An arginine on a β-strand is the landmark of this site, which also takes in helices bearing both acidic and hydrophobic side chains. The target is an EthD domain-containing protein from Alphaproteobacteria, and the binder is a nanobody.

Target sequence: MAHATLIVTCSGGTYFDRDHYVDVHLPLALACWQRHGLESASAYFPRDADATDVSVGIYRFRDEDALHAALASAETEAVMADVPRFTDATVSRIVGTPL

Starting nanobody: QVQLQESGGGLVQAGGSLTLSCAVSGLPDFIQVVGWFRQAPGKEREFVAAINTNGGSTYYTDSVKGRFTISRDNAKNTVFLQMNSLKPEDTAVYYCAADLVYRGGRVDREKYYIYWGQGTQVTVSS

Predicted starting complex, target first:
Amino acid sequence: MAHATLIVTCSGGTYFDRDHYVDVHLPLALACWQRHGLESASAYFPRDADATDVSVGIYRFRDEDALHAALASAETEAVMADVPRFTDATVSRIVGTPL
Amino acid sequence: QVQLQESGGGLVQAGGSLTLSCAVSGLPDFIQVVGWFRQAPGKEREFVAAINTNGGSTYYTDSVKGRFTISRDNAKNTVFLQMNSLKPEDTAVYYCAADLVYRGGRVDREKYYIYWGQGTQVTVSS
Repeated sequence: MAHATLIVTCSGGTYFDRDHYVDVHLPLALACWQRHGLESASAYFPRDADATDVSVGIYRFRDEDALHAALASAETEAVMADVPRFTDATVSRIVGTPL
Repeated sequence: QVQLQESGGGLVQAGGSLTLSCAVSGLPDFIQVVGWFRQAPGKEREFVAAINTNGGSTYYTDSVKGRFTISRDNAKNTVFLQMNSLKPEDTAVYYCAADLVYRGGRVDREKYYIYWGQGTQVTVSS
């Protein structure tokens, strides 16, 4: 069974609270989606201030069916409702498969 | 909490036009694609059209190209399906659907859509 990764990029905006993202948002996502096969959640921030992206979230799921079930779940609304508490950036979501 | 509500269905003569609307409520900023599907009596539900919320790229099934136009009003979080030159074969229940993931042109698989409206009936008489 191939793992599936939800890749969430935030770009632009006027604020991004990195501490909230790491200390509140990622734990919230784990709490909400662990029952739906979320295995890990991590964040990356650009080292250089030149990047158009201000953050990248990496959410690794057991497989793509699990990722779809998580996104379709009632818990997803809580995860998404937390986003304005740390950023007003544009959010983009793609699914990746590891090699 | 995310809700999709279709409107604009009805009875129309062949050759006529209808505009369907899909109002997105709840957390509309999450939505990456909105699509329309339809189900005729005794048939499987089929893809009609979709629009990506970023960039506005549109996709259509072959049988509606040139007759149907999908568009979006960002201020009202509403997606429209303009249906022109309607044929009896277009008779169906039309469903609005939405998804949180960008999939490029692979928007025609209903299993990718996590939010669904209740459907609106379109009947095209000869």

All structures here, and all verdicts on whether a change helps or hurts binding, are computed rather than measured. Numbering is sequential along each chain, without an antibody scheme. Each mutant is built from and compared with the incumbent, the best design so far.

## Mutant 1: F30W

F30W, in CDR1, is predicted to strengthen binding. The starting nanobody has no reliable placement on the target, but now W30 lies against target E77, M80 and A81, and its backbone hydrogen-bonds to the landmark arginine, R93. The larger indole probably covers this helical patch better than a phenyl ring. This becomes the incumbent.

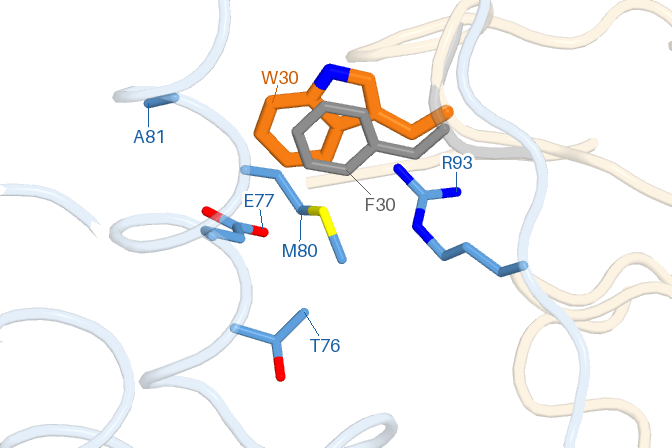
F30W beside target T76, E77, M80, A81 and R93, with the old side chain gray, the new one orange and target residues blue. Throughout, dashed lines are the polar contacts of just the one model drawn; the description keeps to bonds found in a majority of the models.

## Mutant 2: R103K, Y112R

With R103K and Y112R in CDR3, predicted affinity decreases sharply. In the incumbent, R103 forms a salt bridge with target E64, while Y112 grazes target E64 and H68. The mutant cannot be placed confidently, so extra positive charge near the glutamate is apparently not enough. Both changes are dropped.

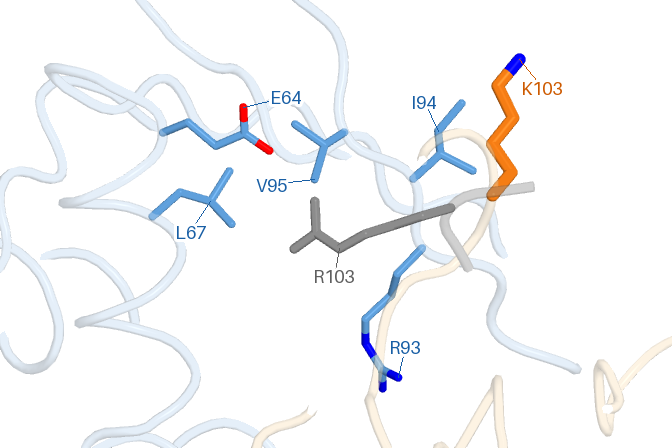
R103K, overlaid on the earlier pose, with target E64, L67, R93, I94 and V95.

## Mutant 3: D108T

D108T alone is predicted to weaken binding greatly and is set aside. This CDR3 aspartate has no stable contact with the target, yet replacing it leaves the pose uncertain. The contacts don't explain why.

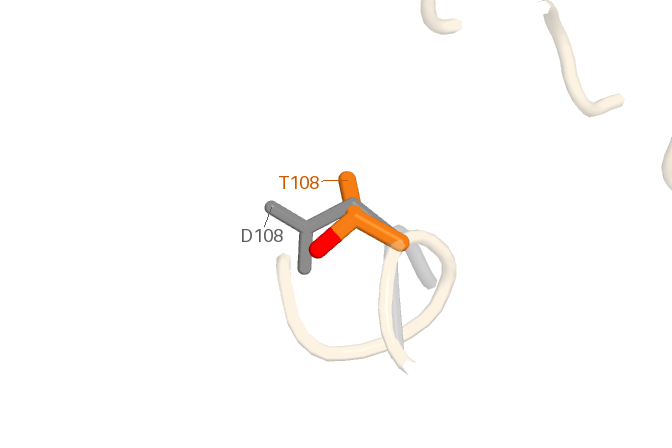
D108T, with no target residue close enough to draw.

## Mutant 4: Q32E, R103W

Pairing Q32E with R103W causes a large decrease in predicted affinity. Q32, in CDR1, hydrogen-bonds to the backbone of target V91 and R93 and rests against S92 and R93. Tryptophan at binder position 103 cannot keep the salt bridge to target E64. No convincing pose remains, and either change could be responsible.

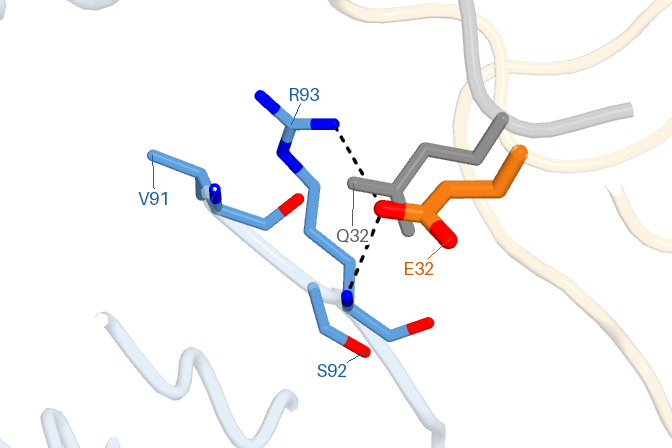
Q32E next to target V91, S92 and R93.

## Mutant 5: Q32E

By itself, Q32E is predicted to weaken binding. E32 only brushes target V91, S92 and R93, and binder N54 loses its hydrogen bond to the V91 backbone. Glutamine's amide can donate hydrogen bonds to backbone carbonyls and a carboxylate cannot, which likely explains the loss. Q32 stays.

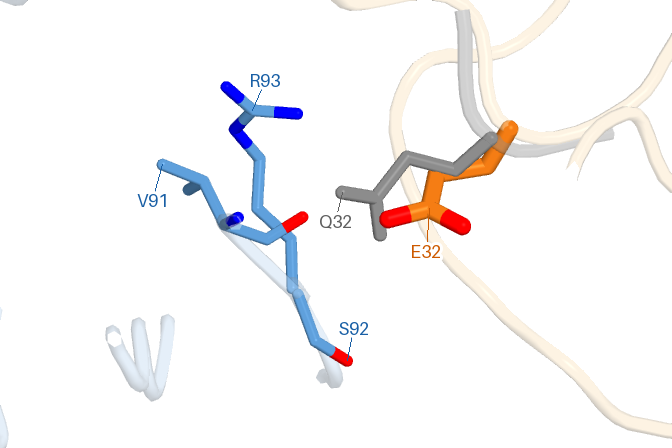
Q32E with the target stretch from V91 to R93.

## Mutant 6: L100F

Predicted affinity falls steeply with L100F, in CDR3. The L100 backbone hydrogen-bonds to target R93, whereas the mutant has no dependable pose. Phenylalanine offers the same backbone, so the trouble may be fitting a rigid ring here. Leucine is retained.

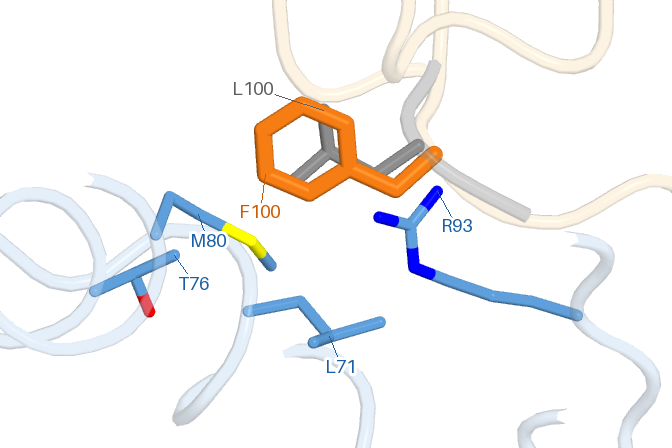
L100F among target L71, T76, M80 and R93.

## Mutant 7: I31V, Y102D

Together, I31V in CDR1 and Y102D in CDR3 are predicted to weaken binding considerably. I31 has no lasting target contact, and Y102 pairs backbone to backbone with target R93. The pose becomes unreliable, with no way to assign the blame, and the incumbent stands.

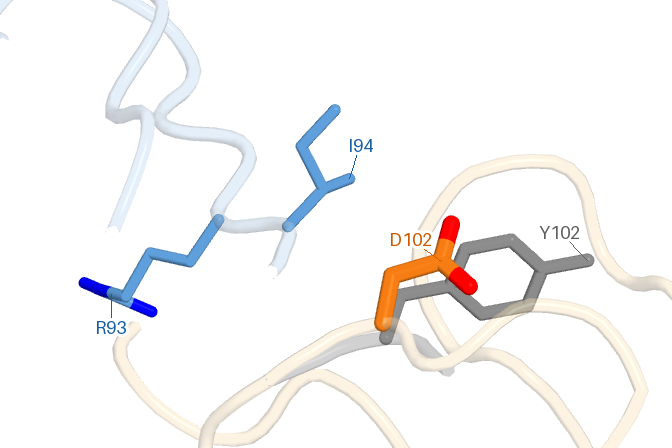
Y102D alongside target R93 and I94.

## Mutant 8: L100D, V101G

L100D with V101G decreases predicted affinity by a wide margin. In the incumbent, L100 bonds through its backbone to target R93, and V101 nestles against target R93 and I94. The mutant has no clear placement and is discarded, plausibly because a charge and a flexible glycine replace a hydrophobic stretch.

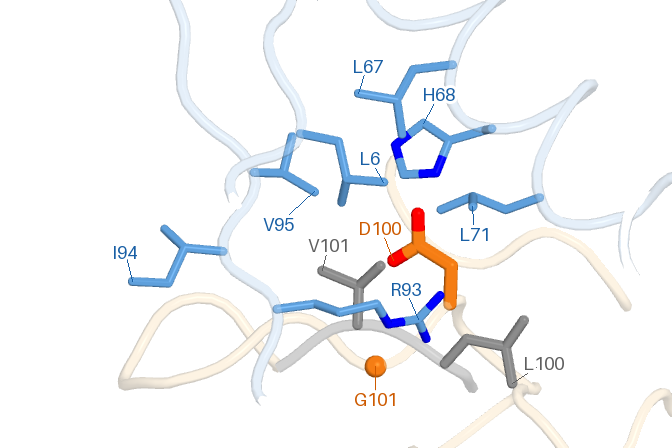
L100D and V101G near target L6, L67, H68, L71 and R93 to V95.

## Mutant 9: G55S, S57R

Predicted affinity increases with G55S and S57R in CDR2. Neither position holds a steady target contact before or after, but binder V101 now reaches target L71. The benefit looks indirect, perhaps a shift in how the loops sit. Both changes carry forward.

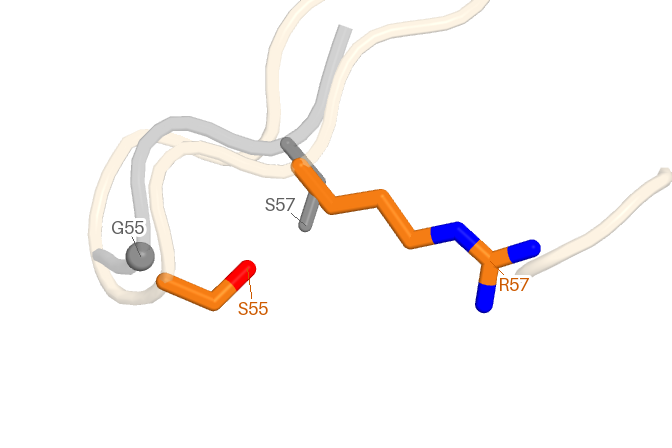
G55S and S57R, with no target residue within drawing distance.

## Mutant 10: W30F, R57S, Y102S

Combining W30F, R57S and Y102S is predicted to weaken binding markedly. F30 keeps its contacts with target M80 and R93 but trades E77 for V83 and V91, while binder L27 joins it on M80. S102 retains the backbone pairing with target R93 but loses tyrosine's contact with I94. Binder position 57 still makes no steady contact.

Elsewhere, Q32 stops packing against target R93, V101 leaves target L71, and R106 loses its salt bridge to target E64. The interface seems to loosen broadly, and none of the changes is kept.

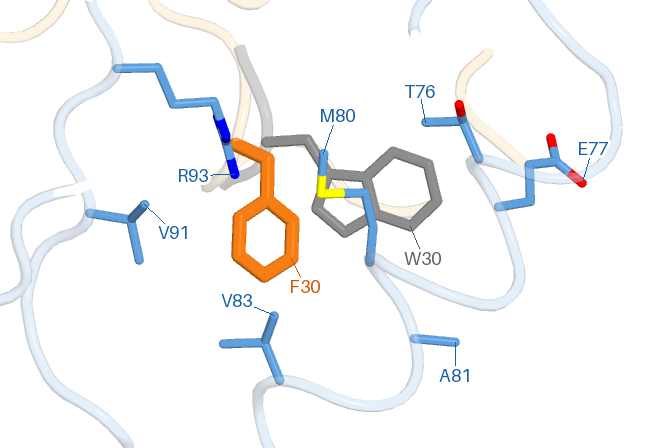
W30F with target T76, E77, M80, A81, V83, V91 and R93.

## Mutant 11: W30F, Y102D

W30F plus Y102D brings a large drop in predicted affinity. It removes the indole lying on target E77 and M80 and the phenol lying on target I94, leaving no trustworthy pose. That fits a preference for W30, which stays, though this mutant doesn't isolate it.

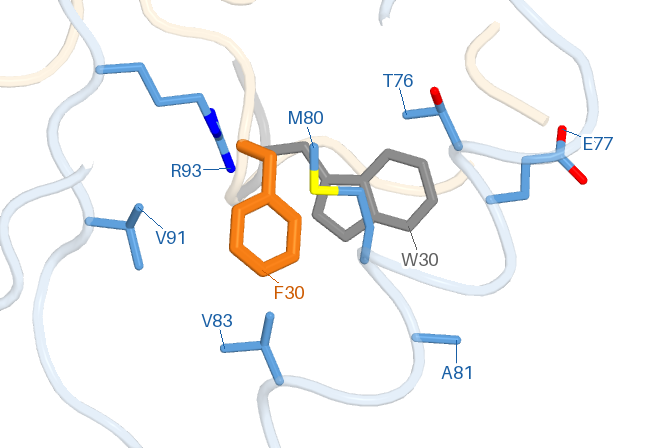
W30F amid target residues including E77, M80 and R93.

## Mutant 12: L100D, R103I

Binding is predicted to weaken substantially with L100D and R103I. Isoleucine cannot replace the salt bridge to target E64, and aspartate adds charge at a position whose backbone bonded to target R93. Either might account for the ill-defined pose, and neither is adopted.

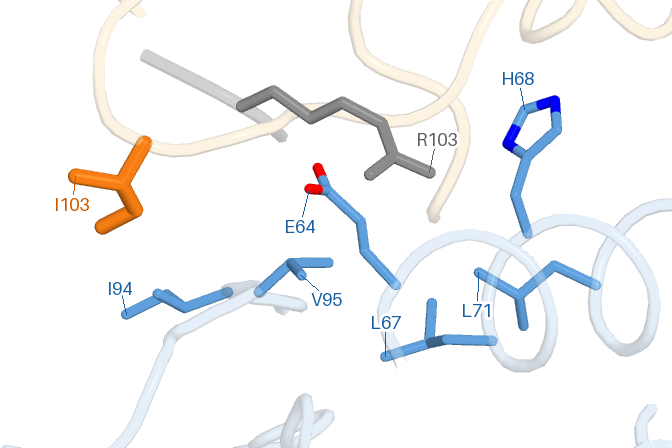
R103I near target E64, L67, H68, L71, I94 and V95.

## Mutant 13: Q32Y, I114F

Q32Y and I114F send predicted affinity far down. Q32 was hydrogen-bonded to the target strand, and I114, in CDR3, sat against target L71 and A72. Aromatic rings may be too bulky for one or both spots. The mutant lacks a credible pose, and the incumbent holds.

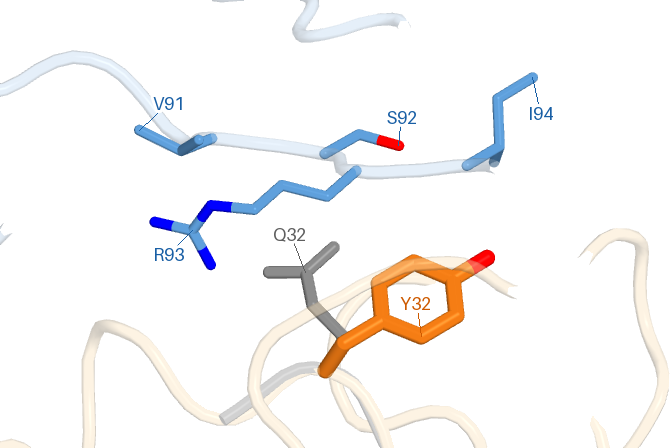
Q32Y, superimposed on the earlier pose, with target V91 to I94.

## Mutant 14: N54T, Y102F, Y112K

The set N54T, Y102F and Y112K is predicted to weaken binding severely and is rejected. Beforehand, N54 bonds to the target V91 backbone, Y102 engages target R93 and I94, and Y112 skims target E64 and H68. Afterward, the placement is too uncertain to trace a cause.

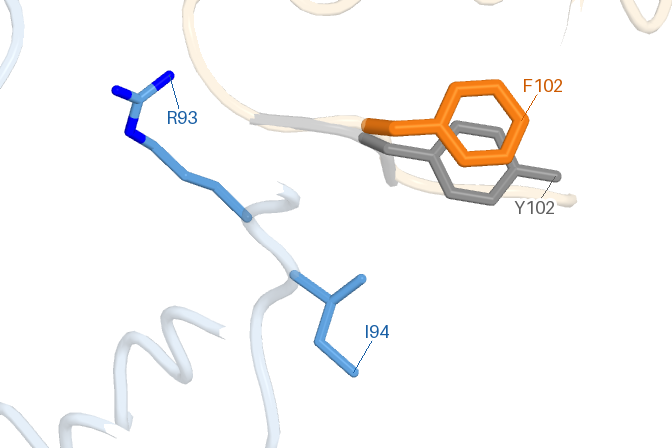
Y102F beside target R93 and I94.

## Mutant 15: I31V, N54I, R109E

The set I31V, N54I and R109E is predicted to strengthen binding. V31 gains a faint contact with target R93, while I54 gives up asparagine's hydrogen bond and only grazes target T90 to S92. Position 109, in CDR3, has no steady contact either way.

The clearer gains lie elsewhere in CDR3: V101 meets target L6, Y102 extends its backbone pairing to target V95, and R103 also leans on V95. Better seating along the strand may outweigh the lost bond, though no single change can claim credit. This is the new incumbent.

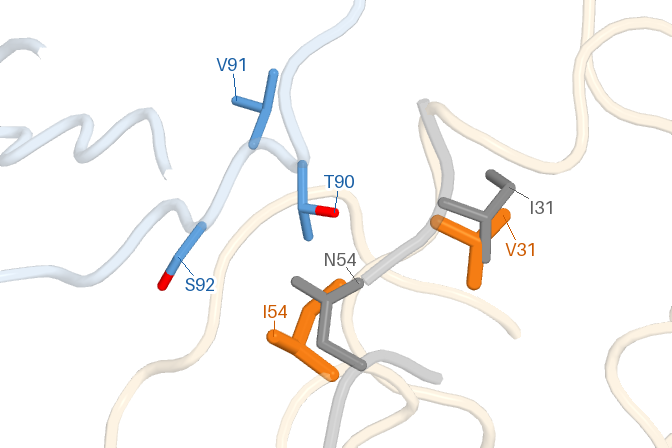
N54I and I31V with target T90, V91 and S92.

## Mutant 16: Y102D, D108T

With Y102D and D108T, predicted affinity increases, and both are kept. D102 loses the ring's contact with target I94 but preserves the backbone pairing with R93 and V95. T108, like D108, has no stable target contact, while binder K111 gains a salt bridge to target D65.

Both changes appeared in earlier losers, D108T on its own, so background matters. Possibly the longer backbone pairing now makes the tyrosine dispensable.

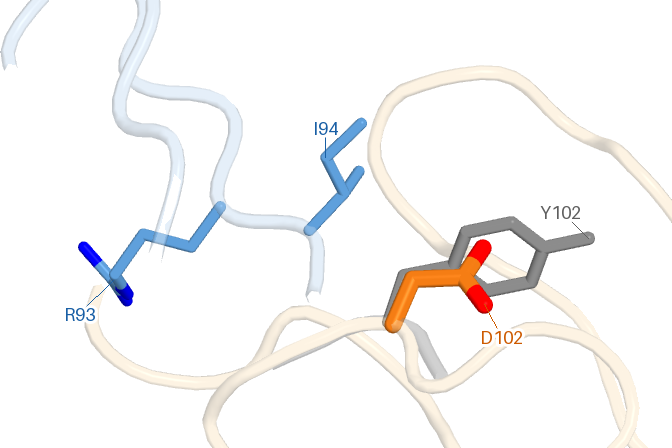
Y102D next to target R93 and I94.

## What the target wants

Mutant 16 is the best design overall, with predicted affinity far above the start. It carries F30W, I31V, N54I, G55S, S57R, Y102D, D108T and R109E.

Final sequence: QVQLQESGGGLVQAGGSLTLSCAVSGLPDWVQVVGWFRQAPGKEREFVAAINTISGRTYYTDSVKGRFTISRDNAKNTVFLQMNSLKPEDTAVYYCAADLVDRGGRVTEEKYYIYWGQGTQVTVSS

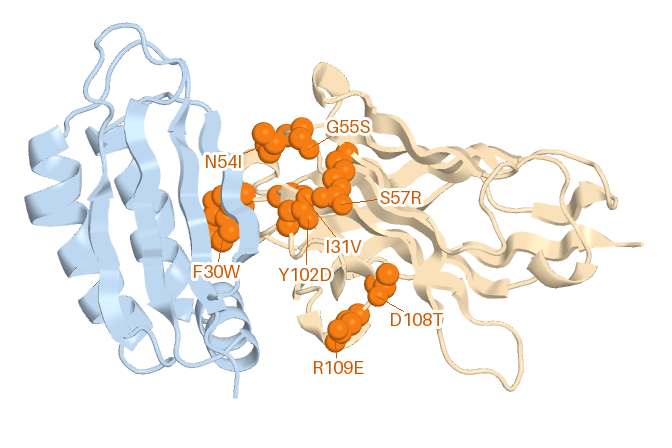
The final complex, with the target pale blue, the binder pale orange and side chains that differ from the start as orange spheres.

The predictions favor a binder that hydrogen-bonds along the target strand from V91 to V95, using the Q32 amide and the backbone of position 102, while the backbones of W30 and L100 hold target R93. Around that core, they favor tryptophan at 30 over target E77 and M80, and aliphatic side chains at 100, 101 and 114 around target L71. The target's acidic E64 and D65 are met by the binder's basic R103, R106 and K111, while Y112 lies against target E64 and H68 and hydrogen-bonds to D65.

The clearest things to avoid are a carboxylate at 32 and phenylalanine at 30 or 100. Every mutant replacing V101, R103 or Y112 also fares poorly, though always alongside other changes. Positions 102 and 108 appear to depend on the rest of the binder, so a change that fails there deserves another look once the interface has shifted.